A glutamate on one of the target's helices was the most distinctive residue of the site, receiving hydrogen bonds from both side chain and backbone of the starting nanobody. The target was a phage integrase N-terminal SAM-like domain-containing protein from Streptococcus. All structures and outcomes here were computed, and none was verified by experiment. Numbering is sequential along each chain, with no antibody scheme applied.

Target: MGSIKSIPSLLKRVGGSLTIICNYFRKECIMPRKRNSLKHDLFIAASKNITNNRTRTSYKRAITRFTKWAKEHNIKKKSDITEEVIQLYQLDLNDDPKQYSVATIHTYLAPICKAVDINMNID

Starting nanobody: QVQLQESGGGLVQAGGSLRLSCAAAGRKYDRYAMGWFRQAPGKEREFVGTMSVLEGDTYYADSVKGRFIISRDNAKNTVYLQMNSLKPEDTAVYYCAAAFIPRYNADEYDYWGQGTQVTVSS

Modelled complex:
């Protein structure tokens, strides 16, 4: 579930090919760090097959808000984003002084759920 | 700013049981995952177990699985570590810690208690 720990494995959960750097002397393979931000990764995943510019702009706004919140909570990787994280974010949206409508909350949550392939009921 | 205070440590015979408590206070303390770590003399701080924020799912290190149980009392804002079938190798200072989501590494936890000593004699 949550990735995590200890000695880096040869294979990490990465949606694409891994670039593997093997240290022959130590028999370790180290994946180079991607330079893309969490915001970029989520937007690419959420906007797959979306051609409508208004929708893509709405997704970018939603993801920007989420990633600002995520950074404040030490959530740095797509693999950190579980159902619980999304539920905690929904609580943050509910606590917002702007008192967003249900429709607005859905607009903020849906791209995140799509980006990480999590199906949640948003009531 | 979450404040954590452990209690319940002490001396216990091998095979015995002990329950540690971690009282939480501060702003939005109920939005943090609570974890337990331990540190034996001369060793690095070791993950013991953690509990998720909302659903209360628990995760344990292999060395304690089946013997230790994490639970919580939301009315008292307290998380417990029930330690059963204790062994001398469980001897350590036990720490309560808080992070926004469950984590397995000590450096990923933002708030820590002072620690409580548990000593298991033969």
């Amino acid at each position: 579930m949550g990735s995590i720990k200890s000695i880096p494995s040869l294979l990490k959960r990465v949606g694409g090919s891994l670039t593997i750097i093997c240290n022959y002397f130590r028999k370790e393979c180290i994946m180079p760090r991607k330079r893309n931000s969490l915001k970029h990764d989520l937007f690419i995943a959420a906007s797959k097959n979306i051609t409508n510019n208004r929708t893509r702009t709405s997704y970018k706004r939603a993801i920007t808000r989420f990633t600002k919140w995520a950074k404040e909570h030490n959530i740095k990787k797509k693999s950190d984003i579980t159902e619980e994280v999304i539920q905690l974010y929904q609580l943050d949206l509910n606590d917002d002084p702007k008192q967003y409508s249900v429709a607005t909350i859905h607009t903020y949550l849906a791209p995140i759920c799509k980006a990480v392939d999590i199906n949640m009921n948003i009531d | 700013q979450v404040q954590l205070q452990e209690s319940g440590g002490g001396l216990v015979q091998a095979g015995g049981s002990l329950r540690l408590s971690c009282a939480a206070a501060g702003r939005k303390y109920d939005r943090y995952a609570m974890g337990w770590f331990r540190q034996a003399p001369g060793k690095e701080r070791e993950f013991v177990g953690t509990m998720s924020v909302l659903e209360g799912d628990t995760y344990y290190a292999d060395s304690v699985k089946g013997r230790f149980i994490i639970s919580r009392d939301n009315a008292k804002n307290t998380v417990y570590l029930q330690m059963n079938s204790l062994k001398p190798e469980d001897t350590a200072v036990y720490y309560c810690a808080a992070a926004f989501i469950p984590r397995y590494n000590a450096d990923e936890y933002d708030y820590w208690g002072q620690g409580t000593q548990v000593t298991v004699s033969s």

That glutamate, Glu84, was held by the binder's CDR2 residues Ser52, Val53 and Leu54. In CDR1, Arg31 paired with the target's Asp95. In CDR3, Phe100 lay against a largely hydrophobic patch, and Arg103 reached the target's Asp80. Each design was built on and compared with the best so far, called the reference.

Carrying K28H and S52K, the modelled complex appeared far less stable than the reference. Lys28 in CDR1 had only grazed the target's Asp95, while Ser52 had hydrogen-bonded to Glu84. The variant could not be placed reliably, so its contacts were unknown. Lysine complements glutamate in charge but may have been too long for a serine's place, although the two edits could not be separated.

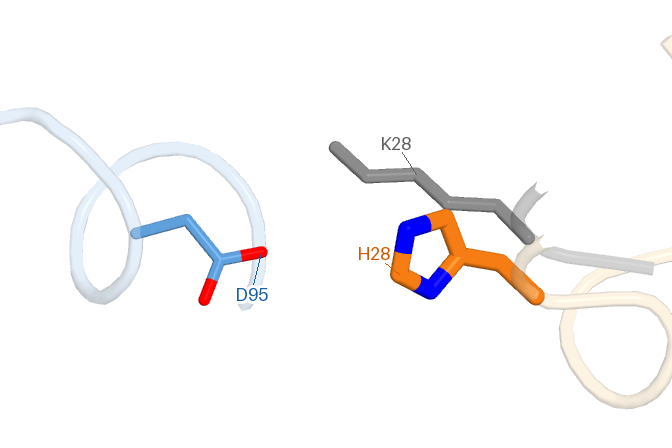
K28H near the target's Asp95, overlaid on the earlier pose, with the old side chain gray, the new one orange and target residues blue. The close-ups each come from a single predicted structure, whose polar contacts are dashed; a bond that most other predictions lack is treated as absent in the text.

F100H was predicted to be favorable and became the reference. Phe100 had contacted the target's Trp69, His73, Ile75 and Leu88, whereas the smaller, more polar histidine kept only His73. The pose shifted: Arg31 gained a salt bridge to Asp92 and Ile101 settled against Ile75, though Ser52 lost its bond to Glu84. The benefit may have come from this repositioning.

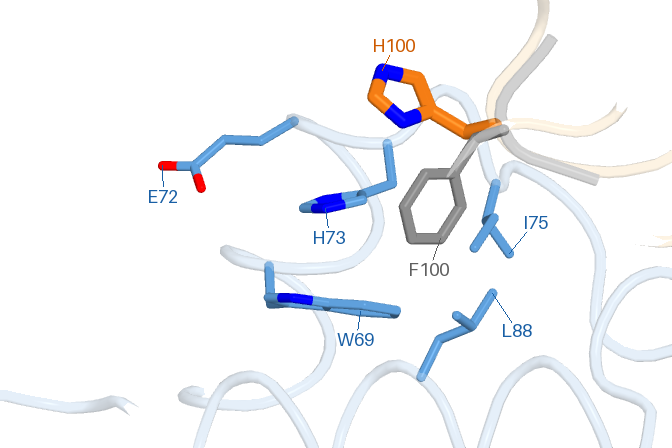
F100H with the target's Trp69, Glu72, His73, Ile75 and Leu88.

With L54Q and E108D in place, the binder was predicted to fall far short of the reference, and it had no dependable pose. Leu54 had lain along the target's Glu84, Gln87, Leu88 and Leu91, while Glu108 in CDR3 had merely brushed Asn74. A polar amide against those leucines seemed the likelier cause, though it was not tested alone.

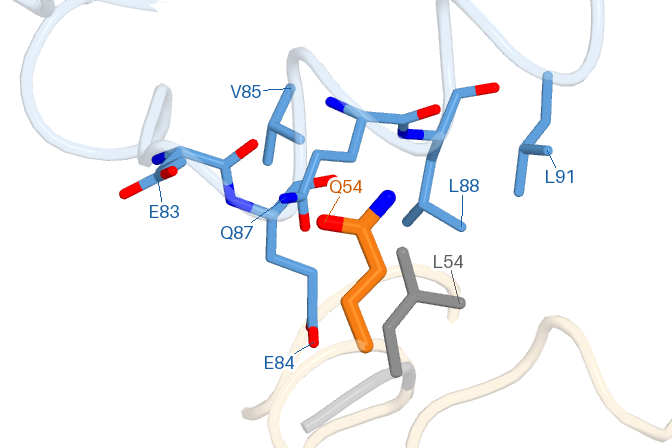
L54Q overlaid on the earlier pose, near the target's Glu84, Gln87, Leu88 and Leu91.

When introduced together, R31L and D110Y severely impaired predicted binding and left the pose unresolved. Arg31 had rested against the target's Leu91 and paired with Asp92 and Asp95, and Asp110 in CDR3 had been marginal, near Asn74. Leucine could offer hydrophobic contact but no salt bridges, a plausible cost, though the tyrosine may also have contributed.

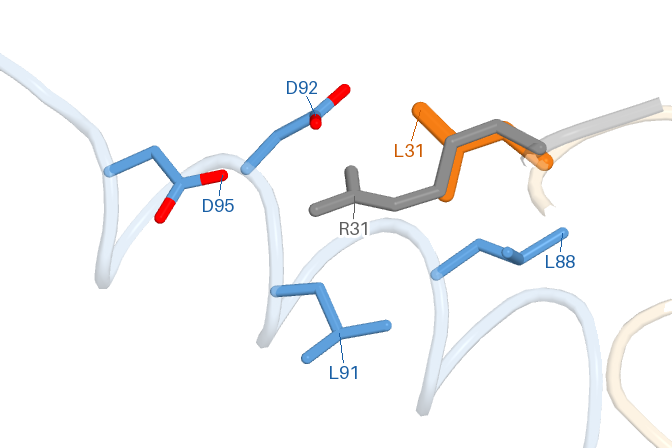
R31L overlaid on the earlier pose, beside the target's Leu88, Leu91, Asp92 and Asp95.

Against the reference, V53Y, H100V and R103Y together were computed to be far weaker. Val53 had sat against the target's Glu84 and Leu88, and His100 against His73. Arg103 had bonded to the Asn74 backbone and paired with Asp80. With no trustworthy pose, crowding at 53, loss of the ring at 100 and loss of charge at 103 all remained possible causes.

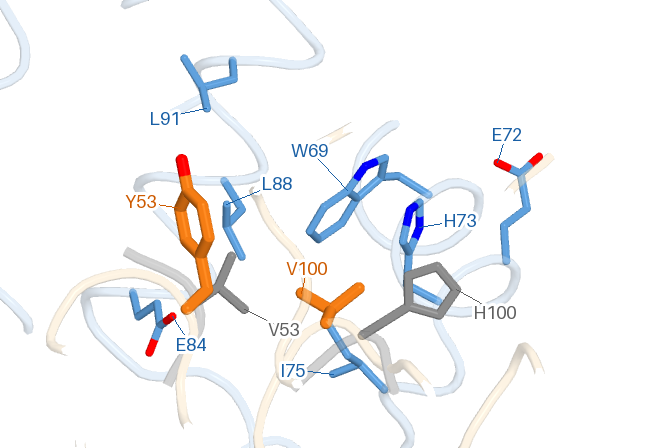
H100V and V53Y, with target residues including His73, Ile75, Glu84 and Leu88.

The binder bearing V53A was predicted to engage the target more tightly and became the reference. Alanine gave up valine's side-chain contacts with the target's Glu84 and Leu88 but kept the backbone hydrogen bond to Glu84. Ser52 regained its own bond to Glu84, Arg31 reached Leu88, and Lys28 paired with Asp95. Removing the branched side chain probably let the neighboring residues seat better.

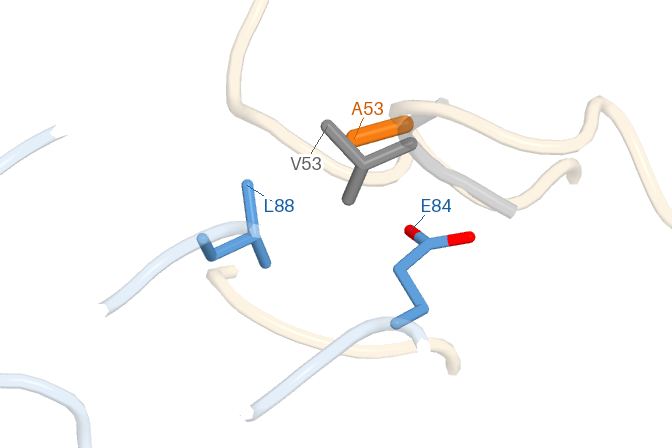
V53A beside the target's Glu84 and Leu88.

Carrying S52K and I101Y, the modelled complex looked much less stable than the reference and had no clear arrangement. Ser52 had been bonded to the target's Glu84, and Ile101 had fitted against Ile75 and Asp80. Both replacements were larger, so either could have crowded the interface.

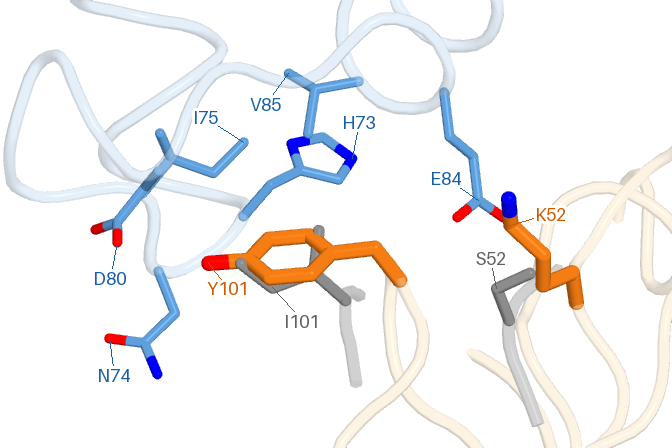
I101Y and S52K, with target residues including Ile75, Asp80 and Glu84.

S52R was predicted to be strongly unfavorable, and no reliable pose emerged. This edit isolated the serine that hydrogen-bonded to the target's Glu84. Arginine's opposite charge did not compensate, suggesting that the position needed a small hydroxyl at close range.

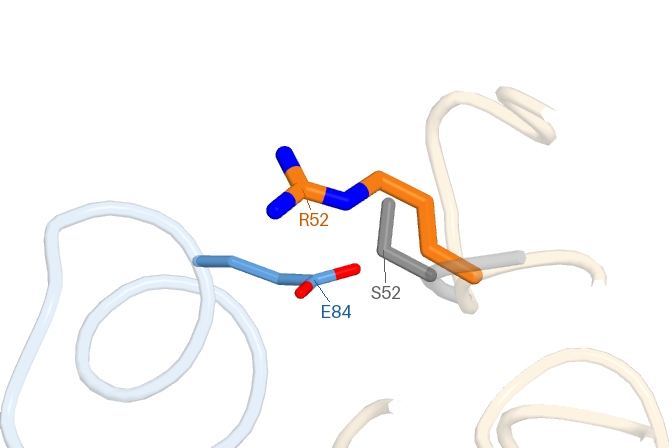
S52R next to the target's Glu84.

With S52N, L54R and R103D in place, the binder appeared to underperform the reference badly in the model, which could not position it. The edits replaced the hydroxyl bonded to the target's Glu84, put a charge against Leu88 and Leu91, and turned Asp80's partner into another acid. Any of these could have been enough.

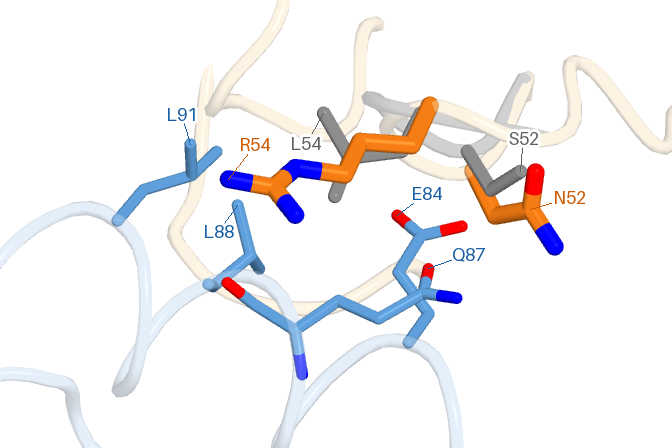
L54R and S52N overlaid on the earlier pose, near the target's Glu84, Gln87, Leu88 and Leu91.

Introducing Y29A and E55R improved predicted binding, and both were carried forward. Position 29 in CDR1 made no lasting contact before or after. In CDR2, Glu55 had sat close to the like charges of the target's Glu83 and Glu84. Arg55 kept the backbone bond to Glu84, lay against that residue and formed a salt bridge with Glu83. Relief of repulsion was a plausible explanation, although E55R was not isolated.

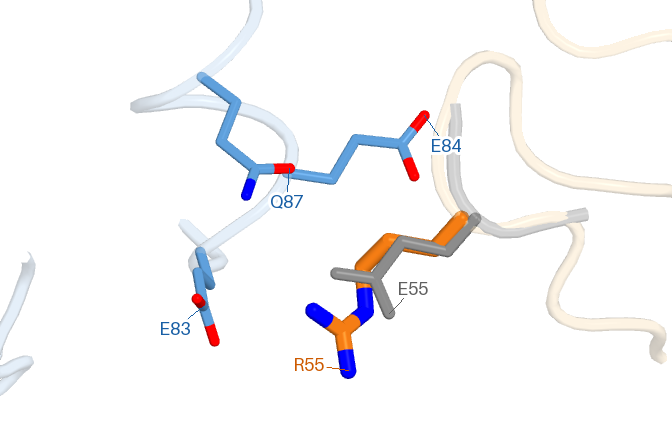
E55R with the target's Glu83, Glu84 and Gln87.

Against the reference, E108W was computed to be about equivalent and was not kept. Glu108 had only skimmed the target's Asn74, whereas tryptophan spread over Asn74 and Lys76. Added contact with this loop brought no evident gain.

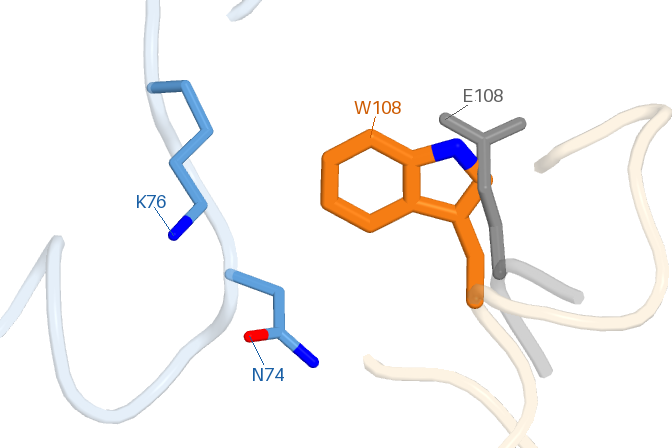
E108W beside the target's Asn74 and Lys76.

The binder bearing Y32R, D107E and E108W was predicted to hold the target more tightly and became the reference. Trp108 again covered the target's Asn74 and Lys76. Positions 32 in CDR1 and 107 in CDR3 had no persistent contact before or after, and Lys28 lost its salt bridge to Asp95. Since E108W alone had been neutral, the gain seemed to need one or both companions, but the contacts did not explain it.

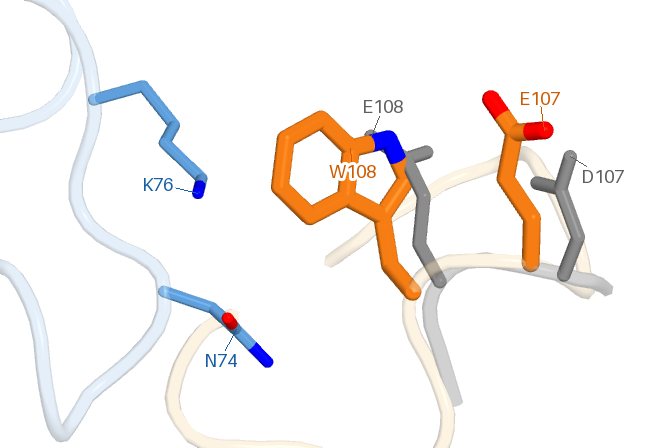
E108W and D107E, with the target's Asn74 and Lys76.

Carrying R31L and L54R, the modelled complex appeared far less stable, with no credible pose. Arg31 had paired with the target's Asp92 and Asp95, and both binder residues had covered Leu88 and Leu91. The exchange preserved net charge but probably put each kind of side chain where it fitted poorly.

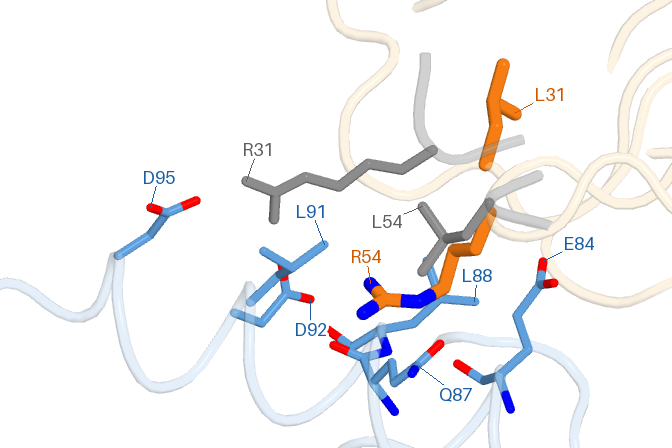
L54R and R31L overlaid on the earlier pose, with target residues including Leu88, Leu91, Asp92 and Asp95.

R31G, L54F and R103T together were predicted to be highly unfavorable, leaving the binder's placement uncertain. They removed the arginines paired with the target's Asp80, Asp92 and Asp95. Phenylalanine kept position 54 hydrophobic, but whether its ring suited Leu88 and Leu91 could not be judged amid those losses.

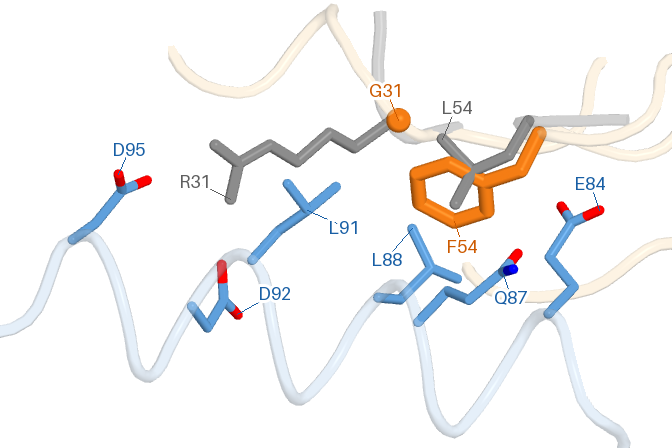
L54F and R31G overlaid on the earlier pose, with target residues including Leu88, Leu91, Asp92 and Asp95.

With S52V, R55N and I101M in place, the binder was predicted to trail the reference by a wide margin and found no convincing pose. Valine lacked the hydroxyl that had bonded to the target's Glu84. Asparagine removed a positive charge nearby, though Arg55 by then showed only its backbone bond to Glu84, and methionine replaced the branched side chain against Ile75 and Asp80. Their individual effects were unknown.

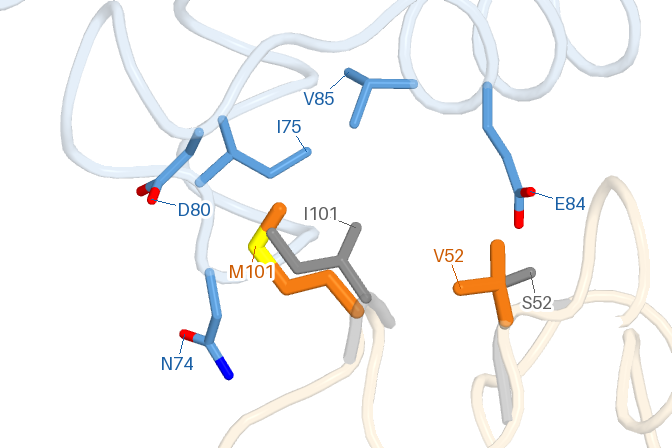
I101M and S52V, with target residues including Ile75, Asp80 and Glu84.

When introduced alone, H100L greatly impaired predicted binding. Histidine had touched only the target's His73, while leucine also reached Trp69, Ile75 and Leu88, as phenylalanine had. Lys28 gained contact with Asp92, Ala53 with Leu88, and Asp110 bonded to Asn74. However, Ser52 lost its bond to Glu84 and Ile101 left Asp80. Filling the patch may have displaced the binder from a better overall fit.

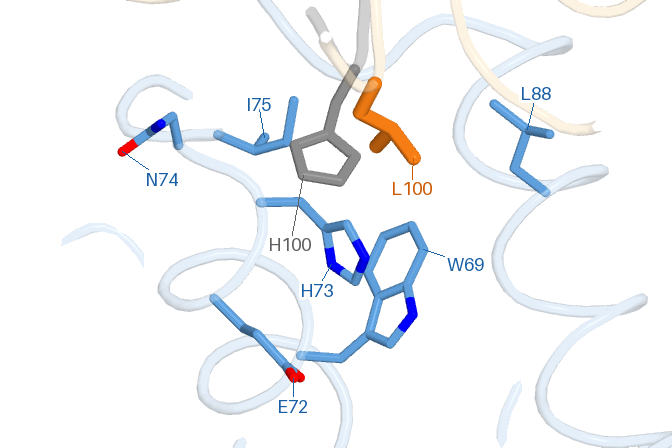
H100L with target residues including Trp69, His73, Ile75 and Leu88.

The best design overall carried Y29A, Y32R, V53A, E55R, F100H, D107E and E108W. It was predicted to bind far better than the starting nanobody, with a confidently modelled interface in which Lys28 paired with the target's Asp92.

Final nanobody: QVQLQESGGGLVQAGGSLRLSCAAAGRKADRRAMGWFRQAPGKEREFVGTMSALRGDTYYADSVKGRFIISRDNAKNTVYLQMNSLKPEDTAVYYCAAAHIPRYNAEWYDYWGQGTQVTVSS

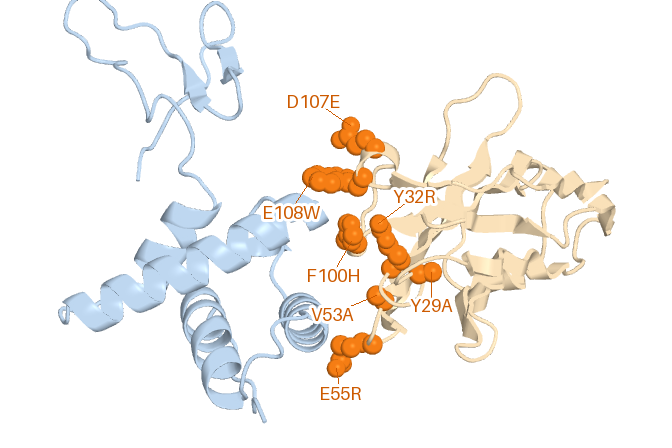
The final complex, with the target pale blue, the binder pale orange and side chains that differ from the start as orange spheres.

The predictions favored a binder that held the target's Glu84 with a small hydroxyl at 52 and the backbone of 53 to 55. Alanine suited position 53, and arginine appeared preferable to an acid at 55. The best designs retained Leu54 against the target's Leu88 and Leu91, Arg31 against Asp92 and Asp95, Ile101 against Ile75, and Arg103 against Asp80 and the Asn74 backbone, although these positions were only changed alongside others. At 100, histidine beside the target's His73 was favored over phenylalanine or leucine. The predictions argued against bulk at 52, against stripping positive charges from this acidic surface, and against assuming that more hydrophobic contact meant tighter binding.